Target, a DUF2190 family protein from Veillonella caviae: MQARFVNNGESVTMKADKNIAYGDLVKIGDELVGVAMMNILKGETGTVAIKGAFEVLKAKVALKAGQSVYFKAADGNVTATADDGPKLGITLQEAKADALTVVVKLVG

Starting minibinder: SREEREIRRKLRREFEKVVARLEAARRAGELTDEQAAHKVERARKHKDRMFREMLAELRARQAQ

Modelled complex:
């Protein structure tokens, strides 16, 4: 069997190793990042979205529409620099360098 | 200084845009009062960090 349908790939359930607040960007392993859809207490499981478009905090860098952005866990934001962390997704709108947020389509 | 005040004003305007969108989401029923307040506070902390970064860059240029 090469593949079997399981679900639409819109969310995952994960066990939190620290408290996670609703709306937090959350690493799932080394390469996947999602958005917490609920508060998740340390040691408990909860739902993390891995599909959809979200307004997220961004570093001081100008971003174009259709640009890859990466999750910097230490700052809780996204950057244009792949070395800062796993890819969160692709921007849906441009954002000026001093804008605080950008809209990102997750590509988890 | 004048440059510092301009940086502060620019970031305040960007922050007010974010707050306006969060308030609109709250009024539309997309966020609870608590969720909106939490997101505002995260955005405020991030704005303050960006201000400190921009101010440090300004001071570095002025010292050259």
């Amino acid at each position: 069997m090469q593949a079997r349908f399981v679900n639409n790939g819109e969310s995952v359930t994960m066990k939190a190793d620290k408290n996670i607040a609703y709306g937090d960007l959350v690493k799932i392993g080394d390469e996947l990042v999602g958005v917490a859809m609920m508060n998740i207490l340390k040691g408990e499981t909860g739902t993390v979205a891995i599909k959809g478009a979200f307004e997220v905090l961004k570093a001081k860098v100008a971003l174009k529409a259709g640009q890859s952005v990466y999750f910097k866990a230490a700052d809780g934001n996204v950057t244009a620099t792949a070395d800062d962390g796993p890819k969160l997704g692709i921007t849906l709108q441009e954002a000026k360098a001093d804008a605080l947020t950008v809209v990102v389509k997750l590509v988890g | 200084s004048r440059e510092e005040r301009e940086i502060r004003r620019k970031l305040r305007r960007e922050f007010e845009k974010v707050v306006a969108r969060l308030e609109a989401a709250r009024r539309a029923g997309e966020l609870t009062d608590e969720q909106a307040a939490h997101k505002v506070e995260r955005a405020r902390k991030h704005k303050d960090r960006m201000f400190r970064e921009m101010l440090a860059e300004l001071r570095a240029r002025q010292a050259q």

The site spans the target's strand residues Gly23, Asp24, Glu55, Leu57, Asn77 and Thr101, helical Asp75, and loop residues Ala21, Tyr22, Met38, Lys58 to Lys60 and Ala97 to Leu100. The binder meets it with two helices and their connecting loop. All structures and binding outcomes here come from computation, not measurement. Each trial mutates the parent, the best design so far, initially the starting sequence.

What happens when the binder's first helix takes E14V and R21K? The result is a large predicted loss. In the parent, Glu14 rests on the target's Ala99 and Leu100, near the like-charged Asp98, while Arg21 forms a salt bridge with Glu55 and a hydrogen bond to Thr101. Lysine keeps the charge but lacks arginine's broad bonding group. The variant cannot be placed reliably, so its own contacts are unknown.

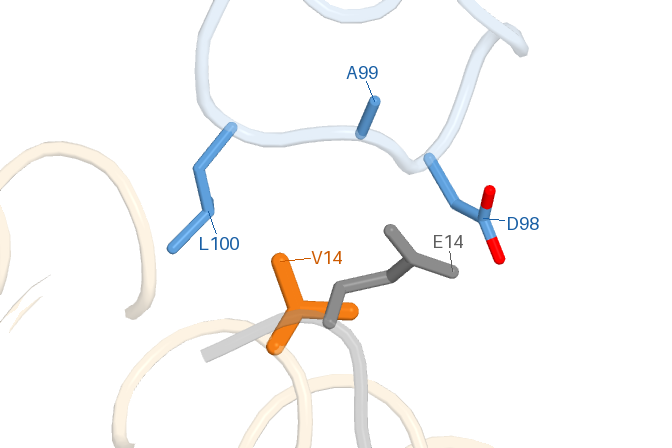
E14V beside the target's Asp98, Ala99 and Leu100, with the old side chain gray, the new one orange and target residues blue. Throughout, dashed lines are the polar contacts of just the one model drawn; some don't hold up in repeat predictions, and the text doesn't count them.

How does the parent respond to K10I and E57Y, one in each helix? They are predicted to impair binding severely. The binder's Lys10 pairs with the target's Asp98, and its Glu57 with Lys60. Neither uncharged replacement can form a salt bridge, which may explain why no dependable pose emerges.

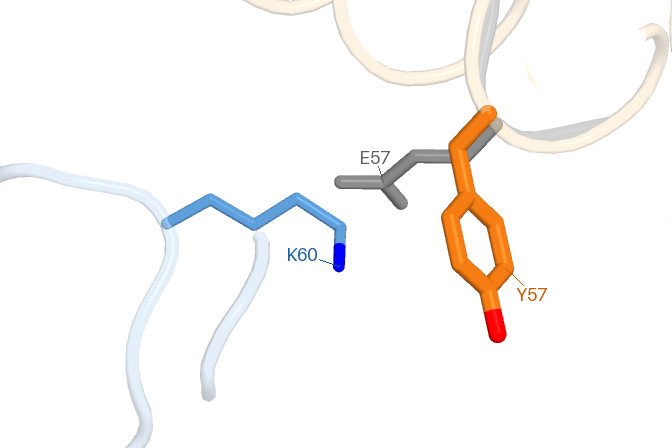
E57Y near the target's Lys60, with the variant overlaid on the parent's pose.

What comes of Q35S and M50F in the second helix? The modelled interface deteriorates. The parent's Gln35 leans on the target's Tyr22, and Met50 lies against Lys60, Asp98 and Leu100. Serine has less reach, and a rigid ring may fit less easily than flexible methionine, but the variant's position is too uncertain to confirm either idea.

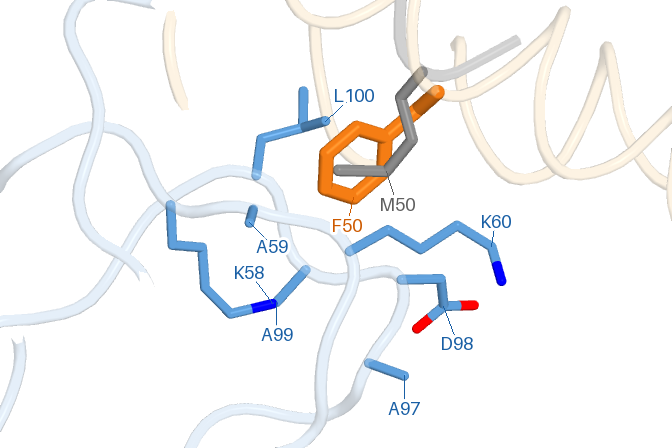
M50F among the target's Lys58 to Lys60 and Ala97 to Leu100.

Where does combining E14I with R42Y lead? It brings a predicted loss. Isoleucine removes the binder's negative charge near the target's Asp98, but tyrosine gives up the salt bridge that Arg42, in the second helix, makes with Asp24. No trustworthy arrangement of the complex is found.

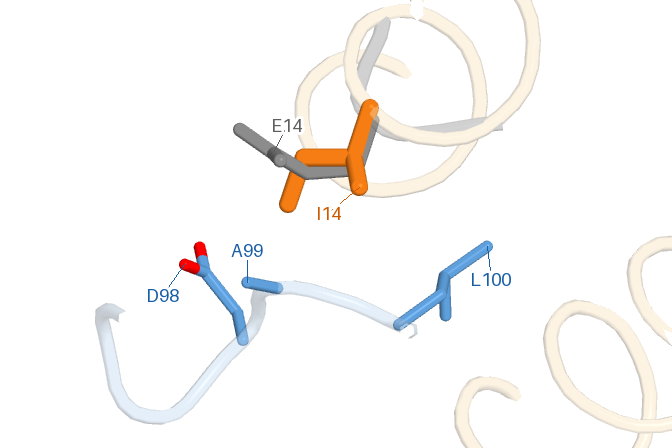
E14I by the target's Asp98, Ala99 and Leu100, overlaid on the parent's pose.

What is the effect of R49I and E57I in the second helix? They are predicted to destabilize the complex greatly. The binder's Arg49 and Glu57 normally pair with the target's Asp75 and Lys60. Isoleucine complements neither charge, a plausible reason that the binder finds no clear placement.

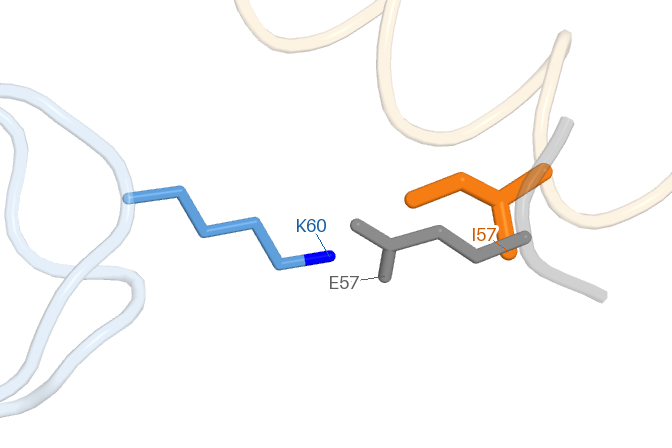
E57I next to the target's Lys60.

How do E14R and K47W fare together? The predicted loss is large. The binder's Glu14 and Lys47 both touch the target's Leu100, from different helices. Arginine could in principle attract Asp98, and tryptophan could cover the leucine, but both add bulk, and no reliable pose supports either contact.

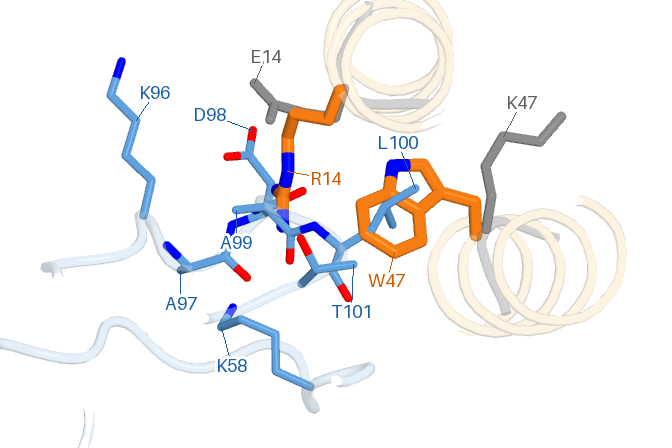
E14R and K47W with the target's Lys58 and Lys96 to Thr101, overlaid on the parent's pose.

What about E14D and K47L at those same positions? The modelled interface deteriorates sharply, leaving the binding geometry unresolved. Aspartate keeps the binder's charge but shortens its reach, and leucine replaces lysine's long stem with a branched one. With either larger or smaller replacements, disturbed packing around the target's Leu100 is a possible cause.

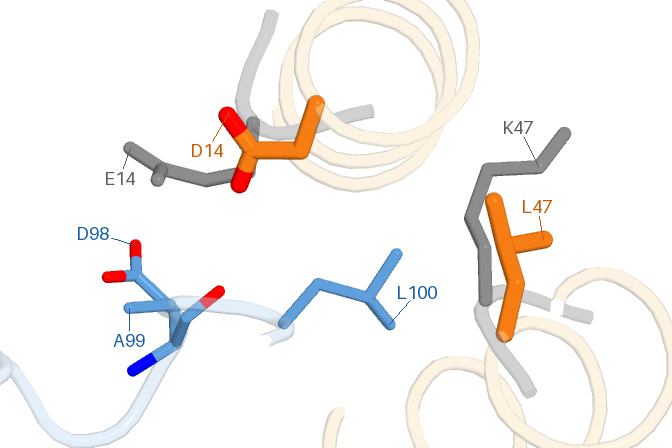
E14D and K47L around the target's Asp98, Ala99 and Leu100.

What follows from E14F with A43M? This pair is predicted to impair binding heavily. The parent's Ala43, in the second helix, only grazes the target's Leu57 and Leu100. Methionine might overfill that space, or phenylalanine might sit poorly where Glu14 meets Ala99 and Leu100. Without a credible pose, the cause stays open.

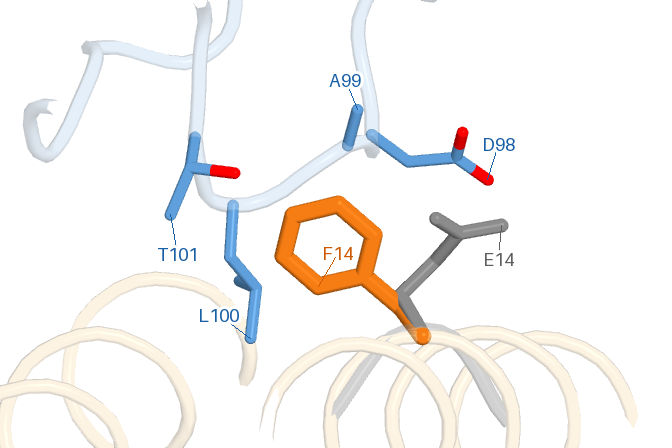
E14F against the target's Asp98 to Thr101, overlaid on the parent's pose.

How does the complex respond to V18Q and M50V? It is predicted to be strongly destabilized, with no settled binder position. In the parent's first helix, Val18 packs against the target's Thr101, and glutamine makes this small nonpolar residue longer and polar. Valine at 50 may lack the reach that lets methionine touch Lys60, Asp98 and Leu100.

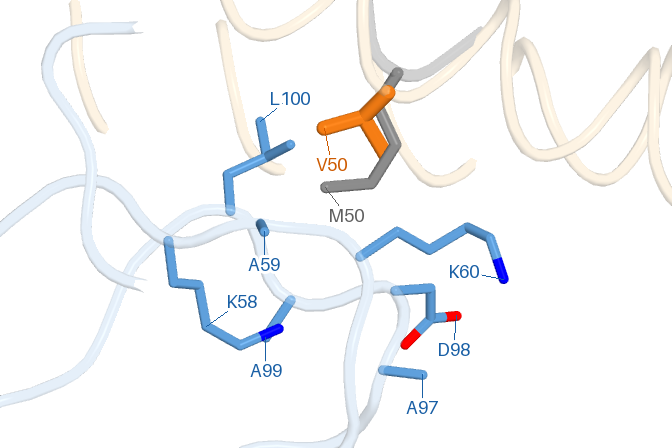
M50V amid the target's Lys58 to Lys60 and Ala97 to Leu100.

What do E14Y and Q35L do? They give a large predicted loss, again without a dependable pose. The mutations alter the binder's contacts with the target's Ala99, Leu100 and Tyr22. Every replacement of Glu14 has accompanied a loss, whatever its charge or size, but always alongside another mutation, so its own share is unknown.

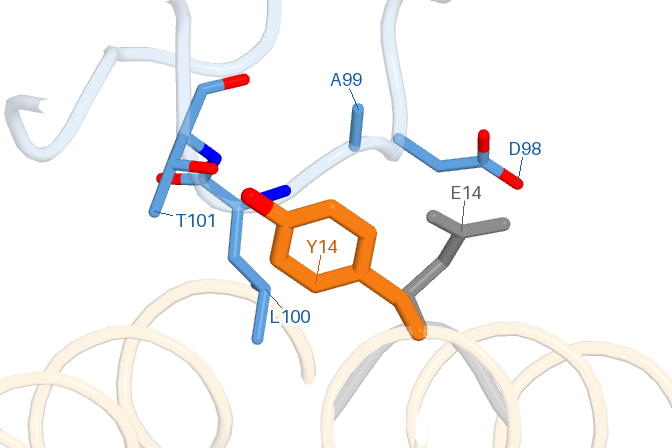
E14Y near the target's Asp98 to Thr101, overlaid on the parent's pose.

What results from Q35V and R42N in the second helix? Binding is predicted to suffer, and the variant's placement is uncertain. Valine shortens the side chain facing the target's Tyr22. Asparagine, like tyrosine before it, cannot reproduce the salt bridge between the binder's Arg42 and the target's Asp24, suggesting that this charge matters.

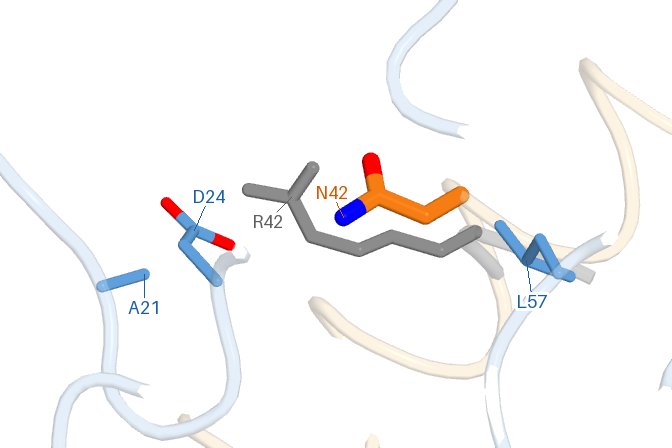
R42N with the target's Ala21, Asp24 and Leu57.

What happens with L22I in the first helix and A43V in the second? The result is a large predicted gain, and this design becomes the parent. The contacts do not explain it. The binder's residue 22 has no consistent target contact before or after, Val43 only brushes the target's Leu57 and Leu100, as alanine did, and Phe15 loses its packing on Leu100. Subtler packing within the binder may contribute, but neither mutation can be credited alone.

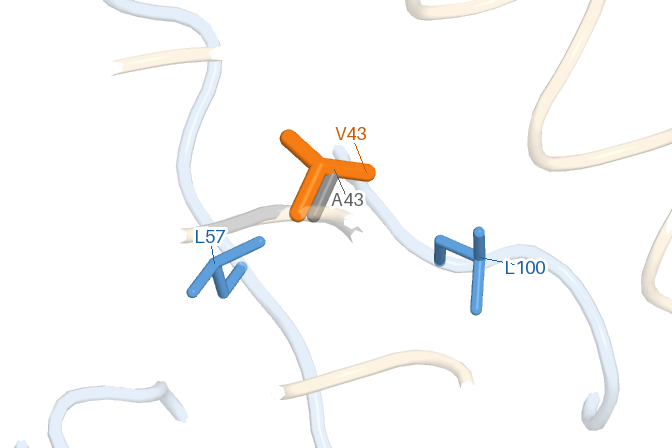
A43V facing the target's Leu57 and Leu100.

How does this parent take H46N and R49K in the second helix? The modelled interface improves, and both mutations are carried forward. His46 packs against the target's Leu57, Asn77 and Leu100 and hydrogen-bonds to the Lys58 backbone. Asn46 keeps the Leu57 contact and that bond, adding hydrogen bonds to Asn77 and the Leu100 backbone. Its compact amide, both donor and acceptor, seems suited to these polar groups. Arg49 only packs against Asp75 in this parent, whereas Lys49 also forms a salt bridge. The binder's Val43 now settles onto Leu57 too.

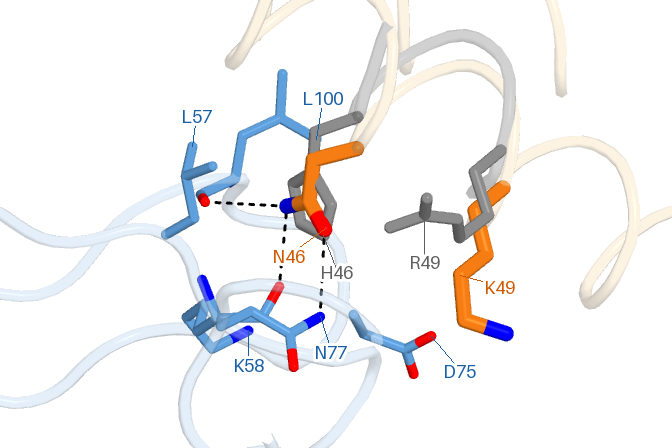
H46N and R49K with the target's Leu57, Lys58, Asp75, Asn77 and Leu100.

What about L31S in the loop and K39L in the second helix? They are predicted to stabilize the complex, and the variant becomes the parent. The binder's Leu31 barely reaches the target's Tyr22, and Lys39 skims Tyr22 and Gly23. Ser31 and Leu39 both pack on Tyr22, and the backbone of the binder's Glu30 gains a hydrogen bond to it. Leucine plausibly suits the aromatic ring, while small serine may let the loop approach. Elsewhere, the binder's Met54 gains packing on Asp98, and Glu14 no longer sits close to that like charge.

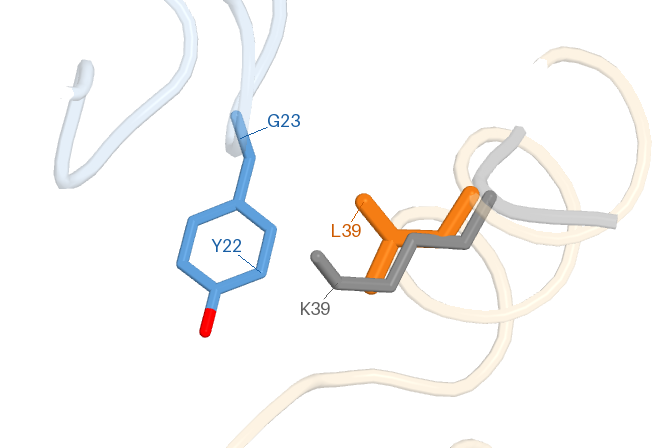
K39L beside the target's Tyr22 and Gly23.

What do Q35L and L39M bring to the second helix? They bring a predicted loss, so the parent stands. Leu35 packs on the target's Tyr22 as glutamine did, but Met39 hardly touches the ring that Leu39 rested on, and the binder's Ser31 loses its contact too. This patch appears to depend on shape as well as nonpolar character.

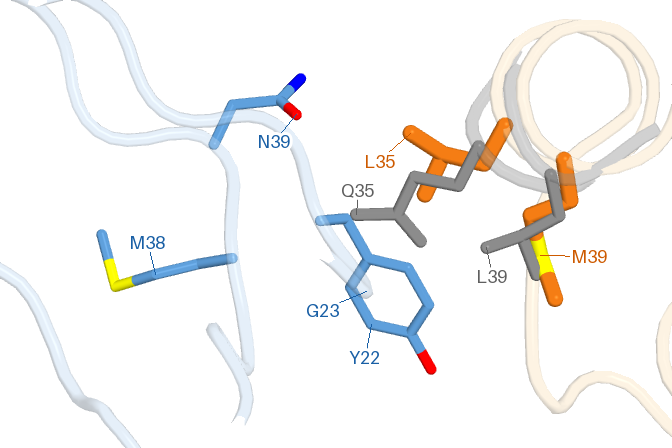
Q35L and L39M with the target's Tyr22, Gly23, Met38 and Asn39.

How do V18K and K49Y, one in each helix, compare with the parent? They are predicted to impair binding greatly. Lys18 keeps valine's packing on the target's Thr101 and adds a hydrogen bond to it and a salt bridge with Glu55, while the binder's Glu53 gains contact with Lys60. Tyr49, however, abandons lysine's packing and salt bridge with Asp75 and rests on Ala59. That lost pairing may outweigh the additions, as isoleucine at 49 also accompanied a large loss. Yet so did glutamine at 18, so a longer polar residue there may itself be costly.

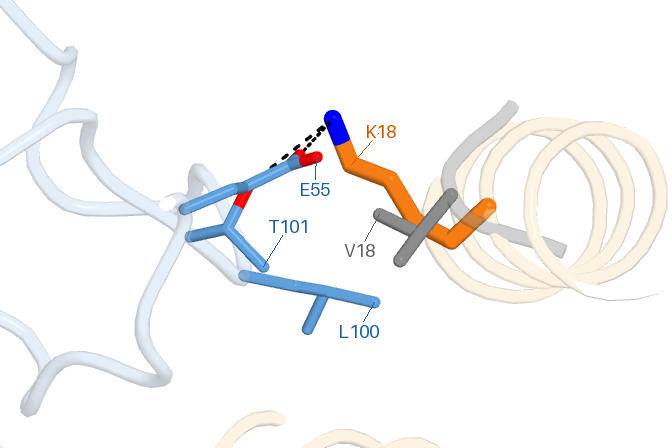
V18K by the target's Glu55, Leu100 and Thr101.

The best design overall carries L22I, A43V, H46N, R49K, L31S and K39L. Its interface is modelled with confidence and shows a large predicted gain over the start.

Final sequence: SREEREIRRKLRREFEKVVARIEAARRAGESTDEQAAHLVERVRKNKDKMFREMLAELRARQAQ

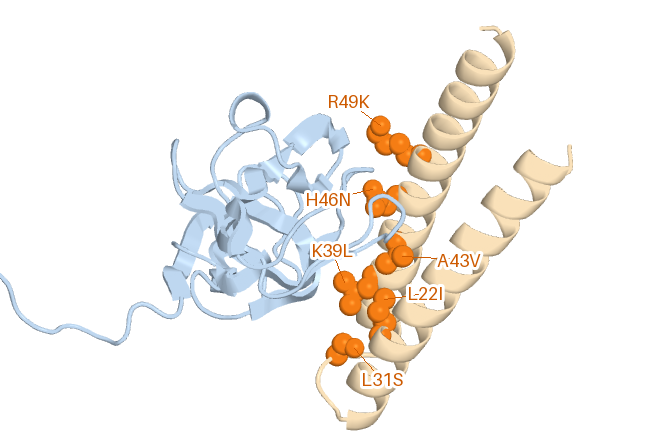
The whole final complex, with the target pale blue, the binder pale orange and side chains that differ from the start as orange spheres.

Against this target, the predictions favor complementary charges around a closely fitted center. The binder's Lys10, Arg21, Arg42 and Lys49 meet the target's Asp98, Glu55, Asp24 and Asp75, respectively, and its Glu57 meets Lys60. In the center, they favor a small amide at binder position 46, bonding to Asn77 and the backbone of Lys58 and Leu100, with compact valines at 43 and 18 against Leu57 and Thr101. Flexible Met50, Lys47 and Glu14 cover the target's Leu100, while Ser31, Gln35 and Leu39 gather around its Tyr22.

The predictions disfavor neutralizing the salt-bridging residues, reshaping the side chains around Leu100, lengthening Val18 into a polar residue, and assuming that any nonpolar group will suit Tyr22. Because the mutations all come in pairs, these preferences are firmer for the combinations than for any single residue.